Target, a lipoyl-binding domain-containing protein from Pseudomonadota: MSDIKAVTMPKIGLTMEEGTIAAWQVAEGDTVAPGQHIVDVEIEKSTNEVEARAAGVLRRQVAEEGEVLPVGGLMAVIAPADAGDVEIDAFIRNFKPVETA

Starting antibody Fv: VH: DVQLQESGPSLVKPSQTLSLTCSVTGDTNIDGESSWIRKFPGNRLEYMGYVIFKDKLYYNPSLKSRISITRDTSKNQYYLDLNSVTTEDTATYYCANNAPLYWGQGTLVTVSA VL: DIVLTQSPATLSVTPGNSVSLSCRASQSGSYMRHWYQQKSHESPRLLIKYIFIRESGIPSRFSGSGSGTDFTLSINSVETEDFGMYFCQQKVDKPLTFGGGTKLEIK

The two are predicted to dock like this:
């Protein structure tokens, strides 16, 4: 069972292919709760709030502000404070977004 | 759409600083990833670095203390300074933006005595 | 550093035939893999982003595939305008790196 959770670029429209990180609201090391607004993304010229879907710590802020990601692309990692860095880095390295858009 | 244009010297002497400007025009500004990439003789590409939102920087470790990337958002320009150049810095220099999707035409810089 | 090894270094093909260009990474990695084309005296052009997504305006004869360490650019029915250099790139980890390139030339 994995305690490591991906925060991914949301799919807003059926034909959407990618979005841009507009502004982070939390930093690495911050505790987050489900429903908490953690990042803004720009999709099709409008800004959208992304909320955490799991409790934990924001262990990695993988995508930088201004970075473009595909739908389902990895923006951040939420995990327990004591989760191993090697395990988290392997999760990021092997992450694969859903192929269908 | 976005268009990029490199400008600067085509010839630089060893030990000098290579300074290039990228001018960005079109329907966006330089808020995204603003990059410098060079192509050596023999077709090897090197990602030199970038500046991104809030002037966050990435520099290739191979260039660590020699490289500086800055920008002036009021002019829609960003800049490369490469200090202490040698003949091995002879390359075509590209500015690039957005992943990069948009590339300048490239400028050949020769480092020669 | 993630090293990208492209093979073959040169690929000779008769127009109309199909080819596959290989990019092998020294480490397994995620989807942040791109393919660029560069013709003589031109700037690189993004063809395929995120392994398999064709950039707008790129002909459908270009496709990308792969996972883990092995990535492929496929060109169905090569046309004369396709000859030139092809580079793979990774943005999985810093330093950001390119492959050494594959030259696609007429047979």
């Amino acid at each position: 069972m994995s305690d490591i959770k991906a925060v991914t670029m949301p799919k807003i429209g059926l034909t959407m292919e990618e979005g841009t990180i507009a502004a982070w609201q939390v930093a690495e090391g911050d505790t987050v709760a489900p429903g908490q607004h953690i990042v803004d993304v720009e999709i099709e010229k409008s800004t959208n709030e992304v909320e955490a879907r799991a409790a934990g710590v924001l262990r990695r802020q993988v995508a930088e502000e201004g970075e473009v990601l595909p739908v389902g692309g990895l923006m951040a990692v939420i995990a327990p404070a004591d989760a191993g860095d090697v395990e988290i880095d392997a999760f990021i390295r092997n992450f694969k977004p859903v192929e269908t858009a | 759409d976005v268009q990029l244009q490199e400008s600067g010297p085509s010839l630089v002497k060893p030990s000098q600083t290579l300074s290039l400007t990228c001018s960005v025009t079109g329907d966006t500004n330089i808020d995204g990833e603003s990059s410098w990439i060079r192509k050596f003789p023999g077709n090897r590409l090197e990602y030199m670095g970038y500046v991104i939102f809030k002037d966050k920087l990435y520099y290739n470790p191979s260039l660590k203390s020699r490289i500086s990337i800055t920008r002036d958002t009021s002019k829609n320009q960003y800049y490369l300074d490469l200090n202490s150049v040698t003949t091995e810095d002879t390359a075509t220099y590209y500015c690039a933006n957005n992943a990069p999707l948009y590339w300048g035409q490239g400028t050949l810089v020769t480092v020669s005595a | 550093d993630i090293v990208l090894t492209q093979s073959p270094a040169t690929l000779s093909v008769t127009p109309g035939n199909s080819v596959s260009l290989s990019c092998r990474a020294s480490q397994s990695g995620s989807y942040m893999r791109h393919w660029y084309q560069q013709k003589s005296h031109e700037s690189p052009r993004l063809l395929i982003k995120y392994i398999f997504i064709r950039e707008s305006g790129i002909p459908s004869r270009f496709s990308g595939s792969g996972s883990g360490t092995d990535f492929t650019l496929s060109i169905n029915s090569v046309e004369t305008e396709d000859f030139g250099m092809y580079f793979c790139q990774q943005k999985v980890d810093k330093p950001l790196t390119f492959g050494g390139g594959t030259k696609l030339e007429i047979k």

The site combined an acidic stretch of loop and strand, Glu64 to Glu67, with nearby Glu18 and Thr20 and a more hydrophobic area around Pro70, Ile92, Phe95 and Pro97, flanked by Arg93. Antibody residues carry H: or L: and are numbered sequentially along each chain; unprefixed residues are the target's. All structures and binding effects here were computed, not measured. The starting Fv, which had no reliable docked position, was the first baseline.

## Variant 1

Threonine went in place of H:Gly32 in CDR-H1, whose contacts were unknown. The interface was plausibly as stable as before in the prediction. Docking remained uncertain, and the baseline stayed.

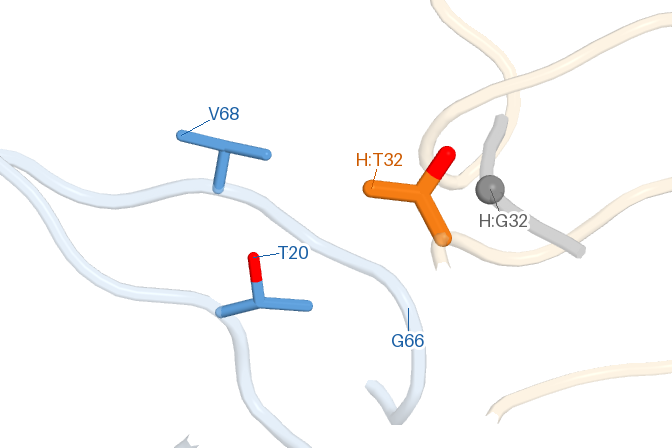
Threonine in place of H:Gly32 with Thr20, Gly66 and Val68; close-ups show old side chains gray, new ones orange and target residues blue. Only one of the repeated predictions is pictured each time, with dashes for its possible hydrogen bonds; some don't hold up in repeat predictions, and the text doesn't count them.

## Variant 2

Valine went in place of L:Gly29 in CDR-L1, also without assignable contacts. This was predicted to reduce affinity and was dropped. No dependable pose emerged to explain why.

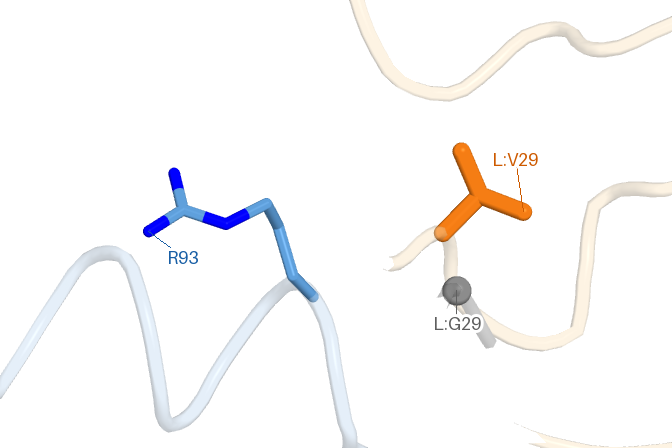
Valine in place of L:Gly29, with Arg93.

## Variant 3

Aspartate in place of L:Glu55 shortened a CDR-L2 acid with no known partner. Predicted affinity fell below the baseline. The complex remained unresolved, and glutamate stayed.

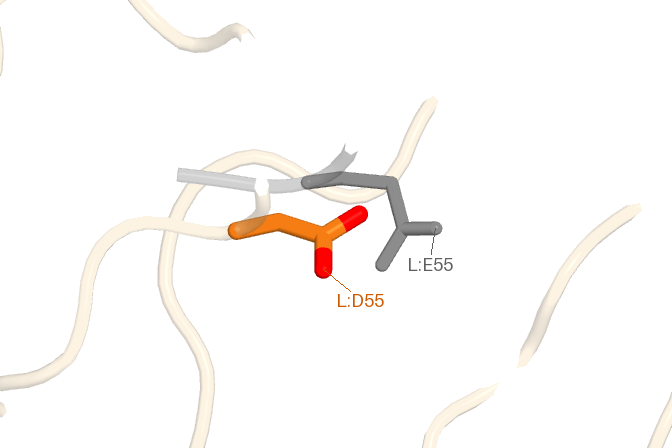
Aspartate in place of L:Glu55, with no target residue near enough to draw.

## Variant 4

Serine in place of H:Phe53 removed a CDR-H2 ring whose contacts were undetermined. The expected result was a loss of binding. Docking was still too uncertain to supply a reason, and phenylalanine was kept.

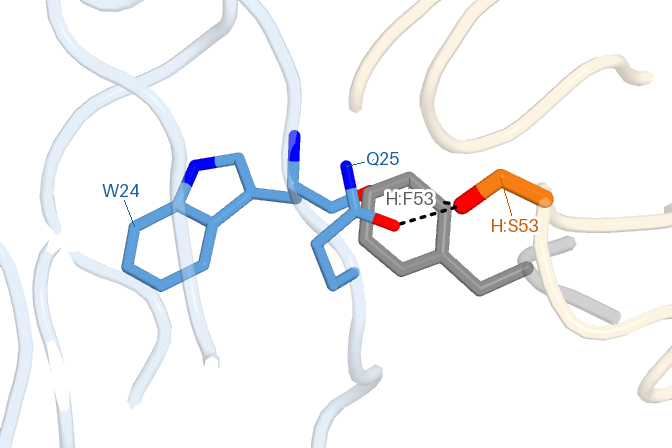
Serine in place of H:Phe53 with Trp24 and Gln25, the old binder laid onto the new pose.

## Variant 5

Valine in place of L:Gly29 was combined with leucine in place of L:Val92 in CDR-L3; neither old residue had defined contacts. Predicted binding improved greatly, and this became the baseline.

A credible pose appeared, with L:Leu92 against Ile92 and Arg93 and L:Val29 grazing Arg93. The longer leucine may have reached a nonpolar patch formed by the isoleucine and the arginine's stem. Valine alone had been unfavorable, which suggested that leucine mattered, but leucine was never tested alone.

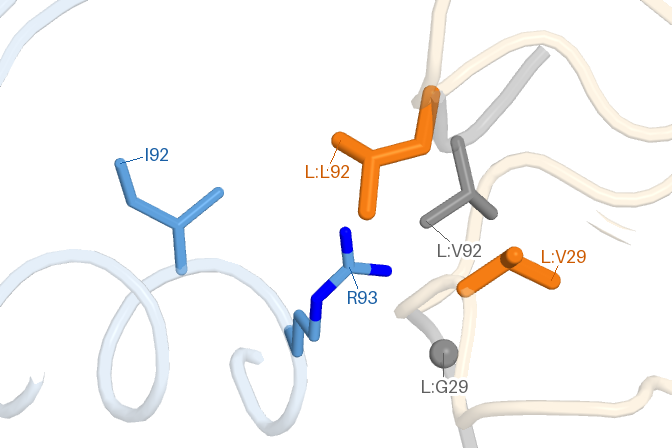
Leucine in place of L:Val92 and valine in place of L:Gly29, with Ile92 and Arg93.

## Variant 6

Tyrosine went in place of H:Leu101, a CDR-H3 residue with no lasting target contact. The modelled complex seemed more loosely bound, so leucine stayed. Tyrosine hydrogen-bonded to Glu18, but H:Ile52 came off Glu64; the new bond apparently did not repay that disturbance.

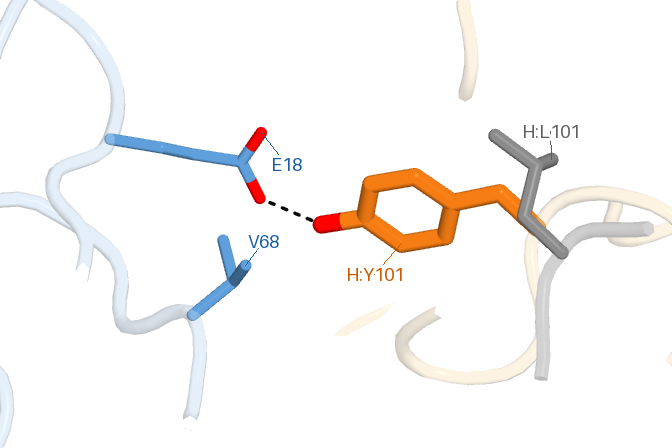
Tyrosine in place of H:Leu101, with Glu18 and Val68.

## Variant 7

Leucine went in place of H:Glu33 in CDR-H1, which had no consistent target partner. The modelled interface was plausibly much less stable, and the mutation was discarded.

Leucine only brushed Gly66. L:Lys91 gained a salt bridge and packing with Glu67, and L:Gln27 met Arg93, but H:Ile52 lost Glu64 and Gly66, and H:Phe53 lost Gly66. The glutamate may have helped position CDR-H2 indirectly.

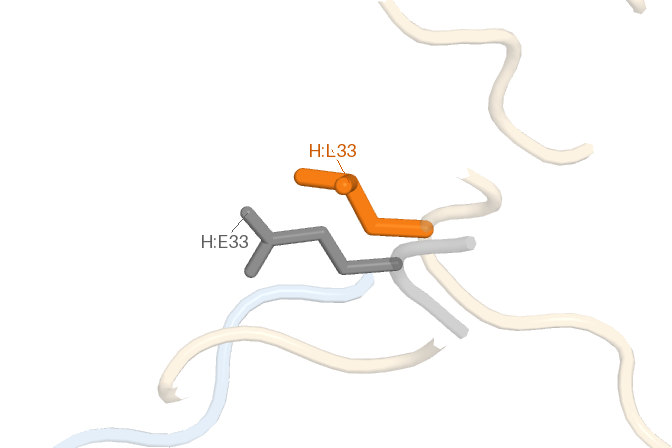
Leucine in place of H:Glu33, with no target residue near enough to draw.

## Variant 8

Histidine went in place of H:Ile52, which lay against Glu64, Glu65 and Gly66. The computed effect was a large drop in affinity, and isoleucine stayed. Histidine packed on Glu65 and hydrogen-bonded to its backbone, but missed the other two residues, while H:Tyr50 lost its packing on Glu64. A polar ring probably fitted this turn less closely.

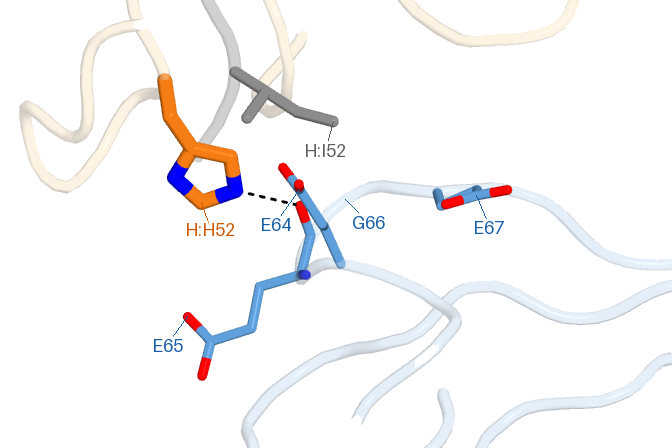
Histidine in place of H:Ile52, with Glu64, Glu65, Gly66 and Glu67.

## Variant 9

Valine in place of H:Phe53 came with glycine in place of H:Ala99. The phenylalanine had covered Thr20, Glu65 and Gly66; the alanine had no persistent contact. Predicted affinity declined, and neither was kept. Valine reached only Glu65, and glycine added no contact. Lost ring coverage was a likely cause, though a more flexible CDR-H3 could have contributed.

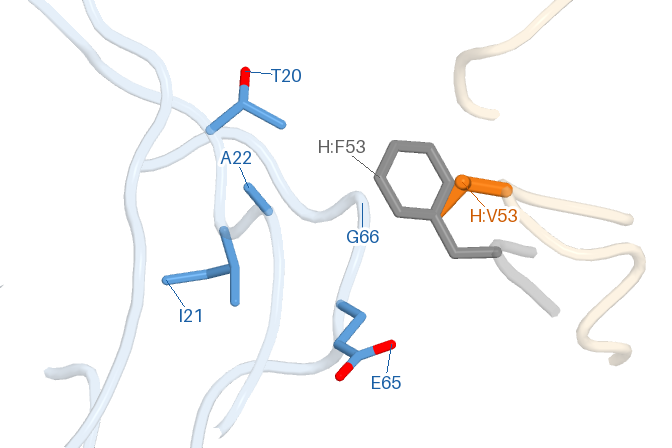
Valine in place of H:Phe53, with Thr20, Ile21, Ala22, Glu65 and Gly66.

## Variant 10

Leucine went in place of L:Phe52, which rested on Glu99, and tyrosine in place of L:Ile53, which grazed Pro70. No real change in binding was predicted, and the baseline stood. Leucine skimmed Glu99 and Thr100, tyrosine found no regular partner, and H:Lys54 gained packing on Glu65. These CDR-L2 positions appeared peripheral, unless the effects cancelled.

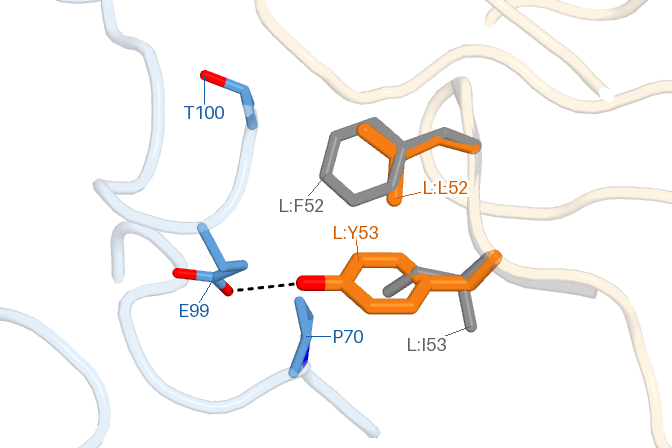
Leucine in place of L:Phe52 and tyrosine in place of L:Ile53, with Pro70, Glu99 and Thr100.

## Variant 11

Tyrosine in place of H:Phe53 accompanied glutamate in place of L:Leu92. The old residues had packed on Thr20, Glu65 and Gly66, and on Ile92 and Arg93, respectively. Modelled binding worsened sharply, and both were dropped.

Tyrosine preserved the ring's contacts. Glutamate made only slight contact with Ile92 and Arg93, and Arg93 lost its salt bridge to L:Asp93 and its backbone hydrogen bond to L:Ser28. This suggested that position 92 needed nonpolar packing more than an opposing charge, although the mutations were not separated.

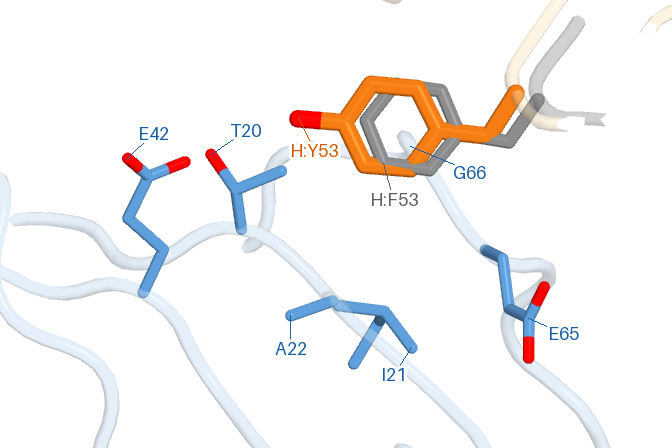
Tyrosine in place of H:Phe53, with Thr20, Ile21, Ala22, Glu42, Glu65 and Gly66.

## Variant 12

Tryptophan went in place of L:Tyr31, which packed on Pro70, Gly73, Phe95 and Pro97 and hydrogen-bonded to the Leu74 backbone. The predicted complex seemed far more loosely bound, so tyrosine remained.

Tryptophan added packing on Leu69 and Leu74 but gave up Pro70 and the hydrogen bond. L:Ser30 gained a bond to the Arg93 backbone, while H:Tyr50 and H:Ile52 lost packing on Glu64. The larger ring, lacking tyrosine's hydroxyl, may have shifted the whole Fv.

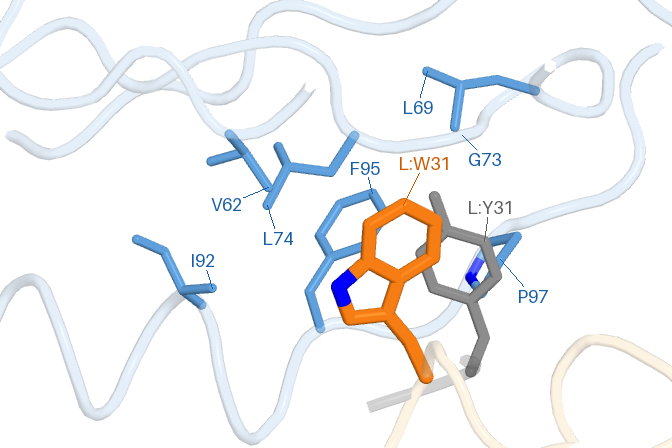
Tryptophan in place of L:Tyr31, with Val62, Leu69, Gly73, Leu74, Ile92, Phe95 and Pro97.

## Variant 13

Serine went in place of L:Leu96 in CDR-L3, which did not steadily touch the target. The interface was plausibly more stable in the model, and this became the baseline. Serine also stayed off the target, but L:Gln27 now packed on Arg93. The benefit was presumably indirect, perhaps through loop settling.

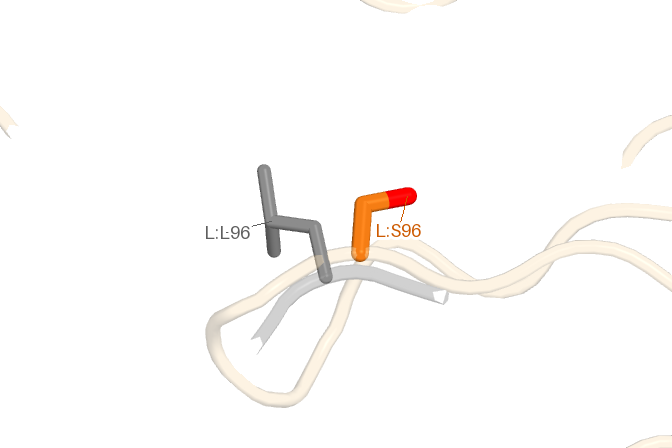
Serine in place of L:Leu96, with no target residue near enough to draw.

## Variant 14

Lysines went in place of H:Ile52, which contacted Glu64 and Gly66, and H:Phe53, which covered Thr20, Glu65 and Gly66. The pair was predicted to reduce affinity greatly and was not kept.

H:Lys52 formed a salt bridge with Glu64, packed on Glu65 and bonded to its backbone; H:Lys53 bonded to the Ala22 backbone. However, both left Gly66, and H:Tyr50 lost its packing on Glu64. Even on this acidic surface, charge seemed a poor substitute for close nonpolar fit.

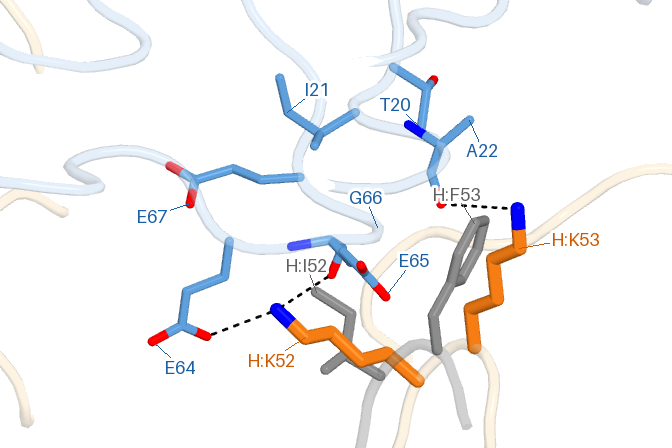
Lysines in place of H:Ile52 and H:Phe53, with Thr20, Ile21, Ala22 and Glu64 through Glu67.

## Variant 15

Tryptophan went in place of H:Ile52, again starting from contacts with Glu64 and Gly66. Predicted affinity fell far below the baseline, which was retained. The ring packed on Glu67 instead, H:Tyr50 lost its packing on Glu64, and L:Gln27 lost its packing on Arg93. Taken with histidine and lysine, this implied a need for a compact, branched shape as well as hydrophobicity.

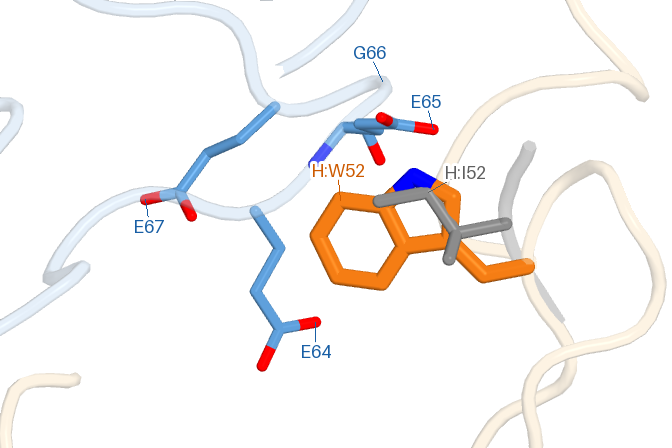
Tryptophan in place of H:Ile52, with Glu64, Glu65, Gly66 and Glu67.

## Variant 16

Lysine went in place of L:Ile53, which had no stable target contact in this baseline. The expected result was an improvement in binding, and the mutation was carried forward. Lysine merely grazed Pro70, so contacts did not explain the gain. Longer-range attraction to the acidic target was one possibility.

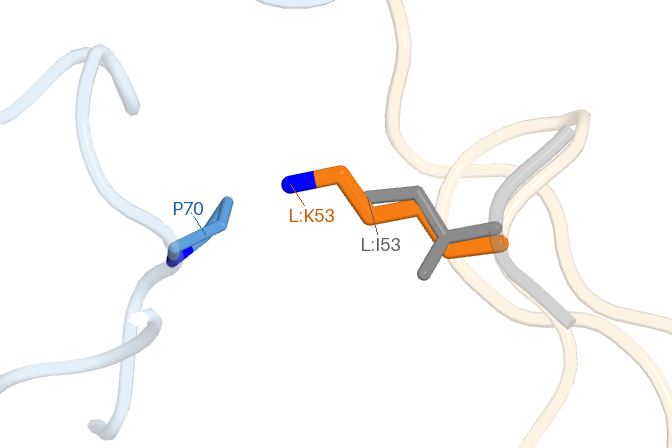
Lysine in place of L:Ile53, with Pro70.

## Variant 17

Aspartate went in place of H:Asn29 in CDR-H1, which made no sustained target contact. Predicted binding held, and the baseline was unchanged. Aspartate found no partner either, consistent with a position outside the interface.

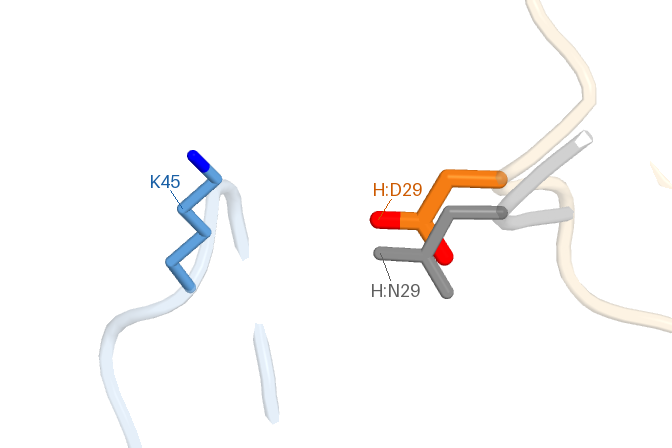
Aspartate in place of H:Asn29, with Lys45.

## The resulting design

Variant 16 was the best overall, carrying L:Val29, L:Lys53, L:Leu92 and L:Ser96. Its interface was confidently modelled, and its predicted binding far exceeded that of the start.

Final sequence: VH: DVQLQESGPSLVKPSQTLSLTCSVTGDTNIDGESSWIRKFPGNRLEYMGYVIFKDKLYYNPSLKSRISITRDTSKNQYYLDLNSVTTEDTATYYCANNAPLYWGQGTLVTVSA VL: DIVLTQSPATLSVTPGNSVSLSCRASQSVSYMRHWYQQKSHESPRLLIKYIFKRESGIPSRFSGSGSGTDFTLSINSVETEDFGMYFCQQKLDKPSTFGGGTKLEIK

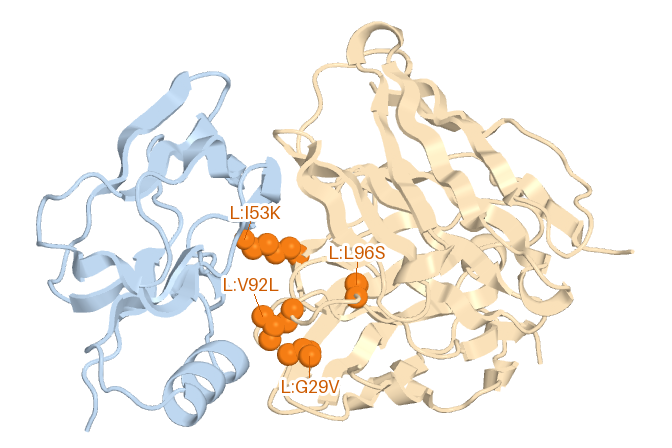
The final complex, target pale blue and binder pale orange, with side chains that differ from the start as orange spheres.

## What the predictions favored

On the light chain, the predictions favored tyrosine at L:31, with its ring among Pro70, Gly73, Phe95 and Pro97 and a hydrogen bond to the Leu74 backbone. They favored leucine at L:92, alongside L:Val29, against Ile92 and Arg93. Arg93 was further held by hydrogen bonds from L:Gln27, L:Ser28 and L:Ser30 and a salt bridge from L:Asp93. Serine at L:96 and lysine at L:53 helped with little or no direct contact.

On the heavy chain, they favored compact, nonpolar isoleucine at H:52 against Glu64 and Gly66, supported by H:Tyr50. Phenylalanine at H:53 spanned Thr20, Glu65 and Gly66, though it was never tested alone in a well-defined complex. Positive charge sat around this packing: H:Lys54 paired with Glu65, H:Lys56 and L:Lys94 with Glu64, and L:Lys49 with Glu18.

The predictions argued against enlarging L:Tyr31 or H:Ile52, putting charge on the central nonpolar residues, and swapping H:Glu33 for leucine, despite its position near the like-charged Glu67. New hydrogen bonds and salt bridges repeatedly accompanied poorer predicted binding when packing on Glu64 and Gly66 was disturbed.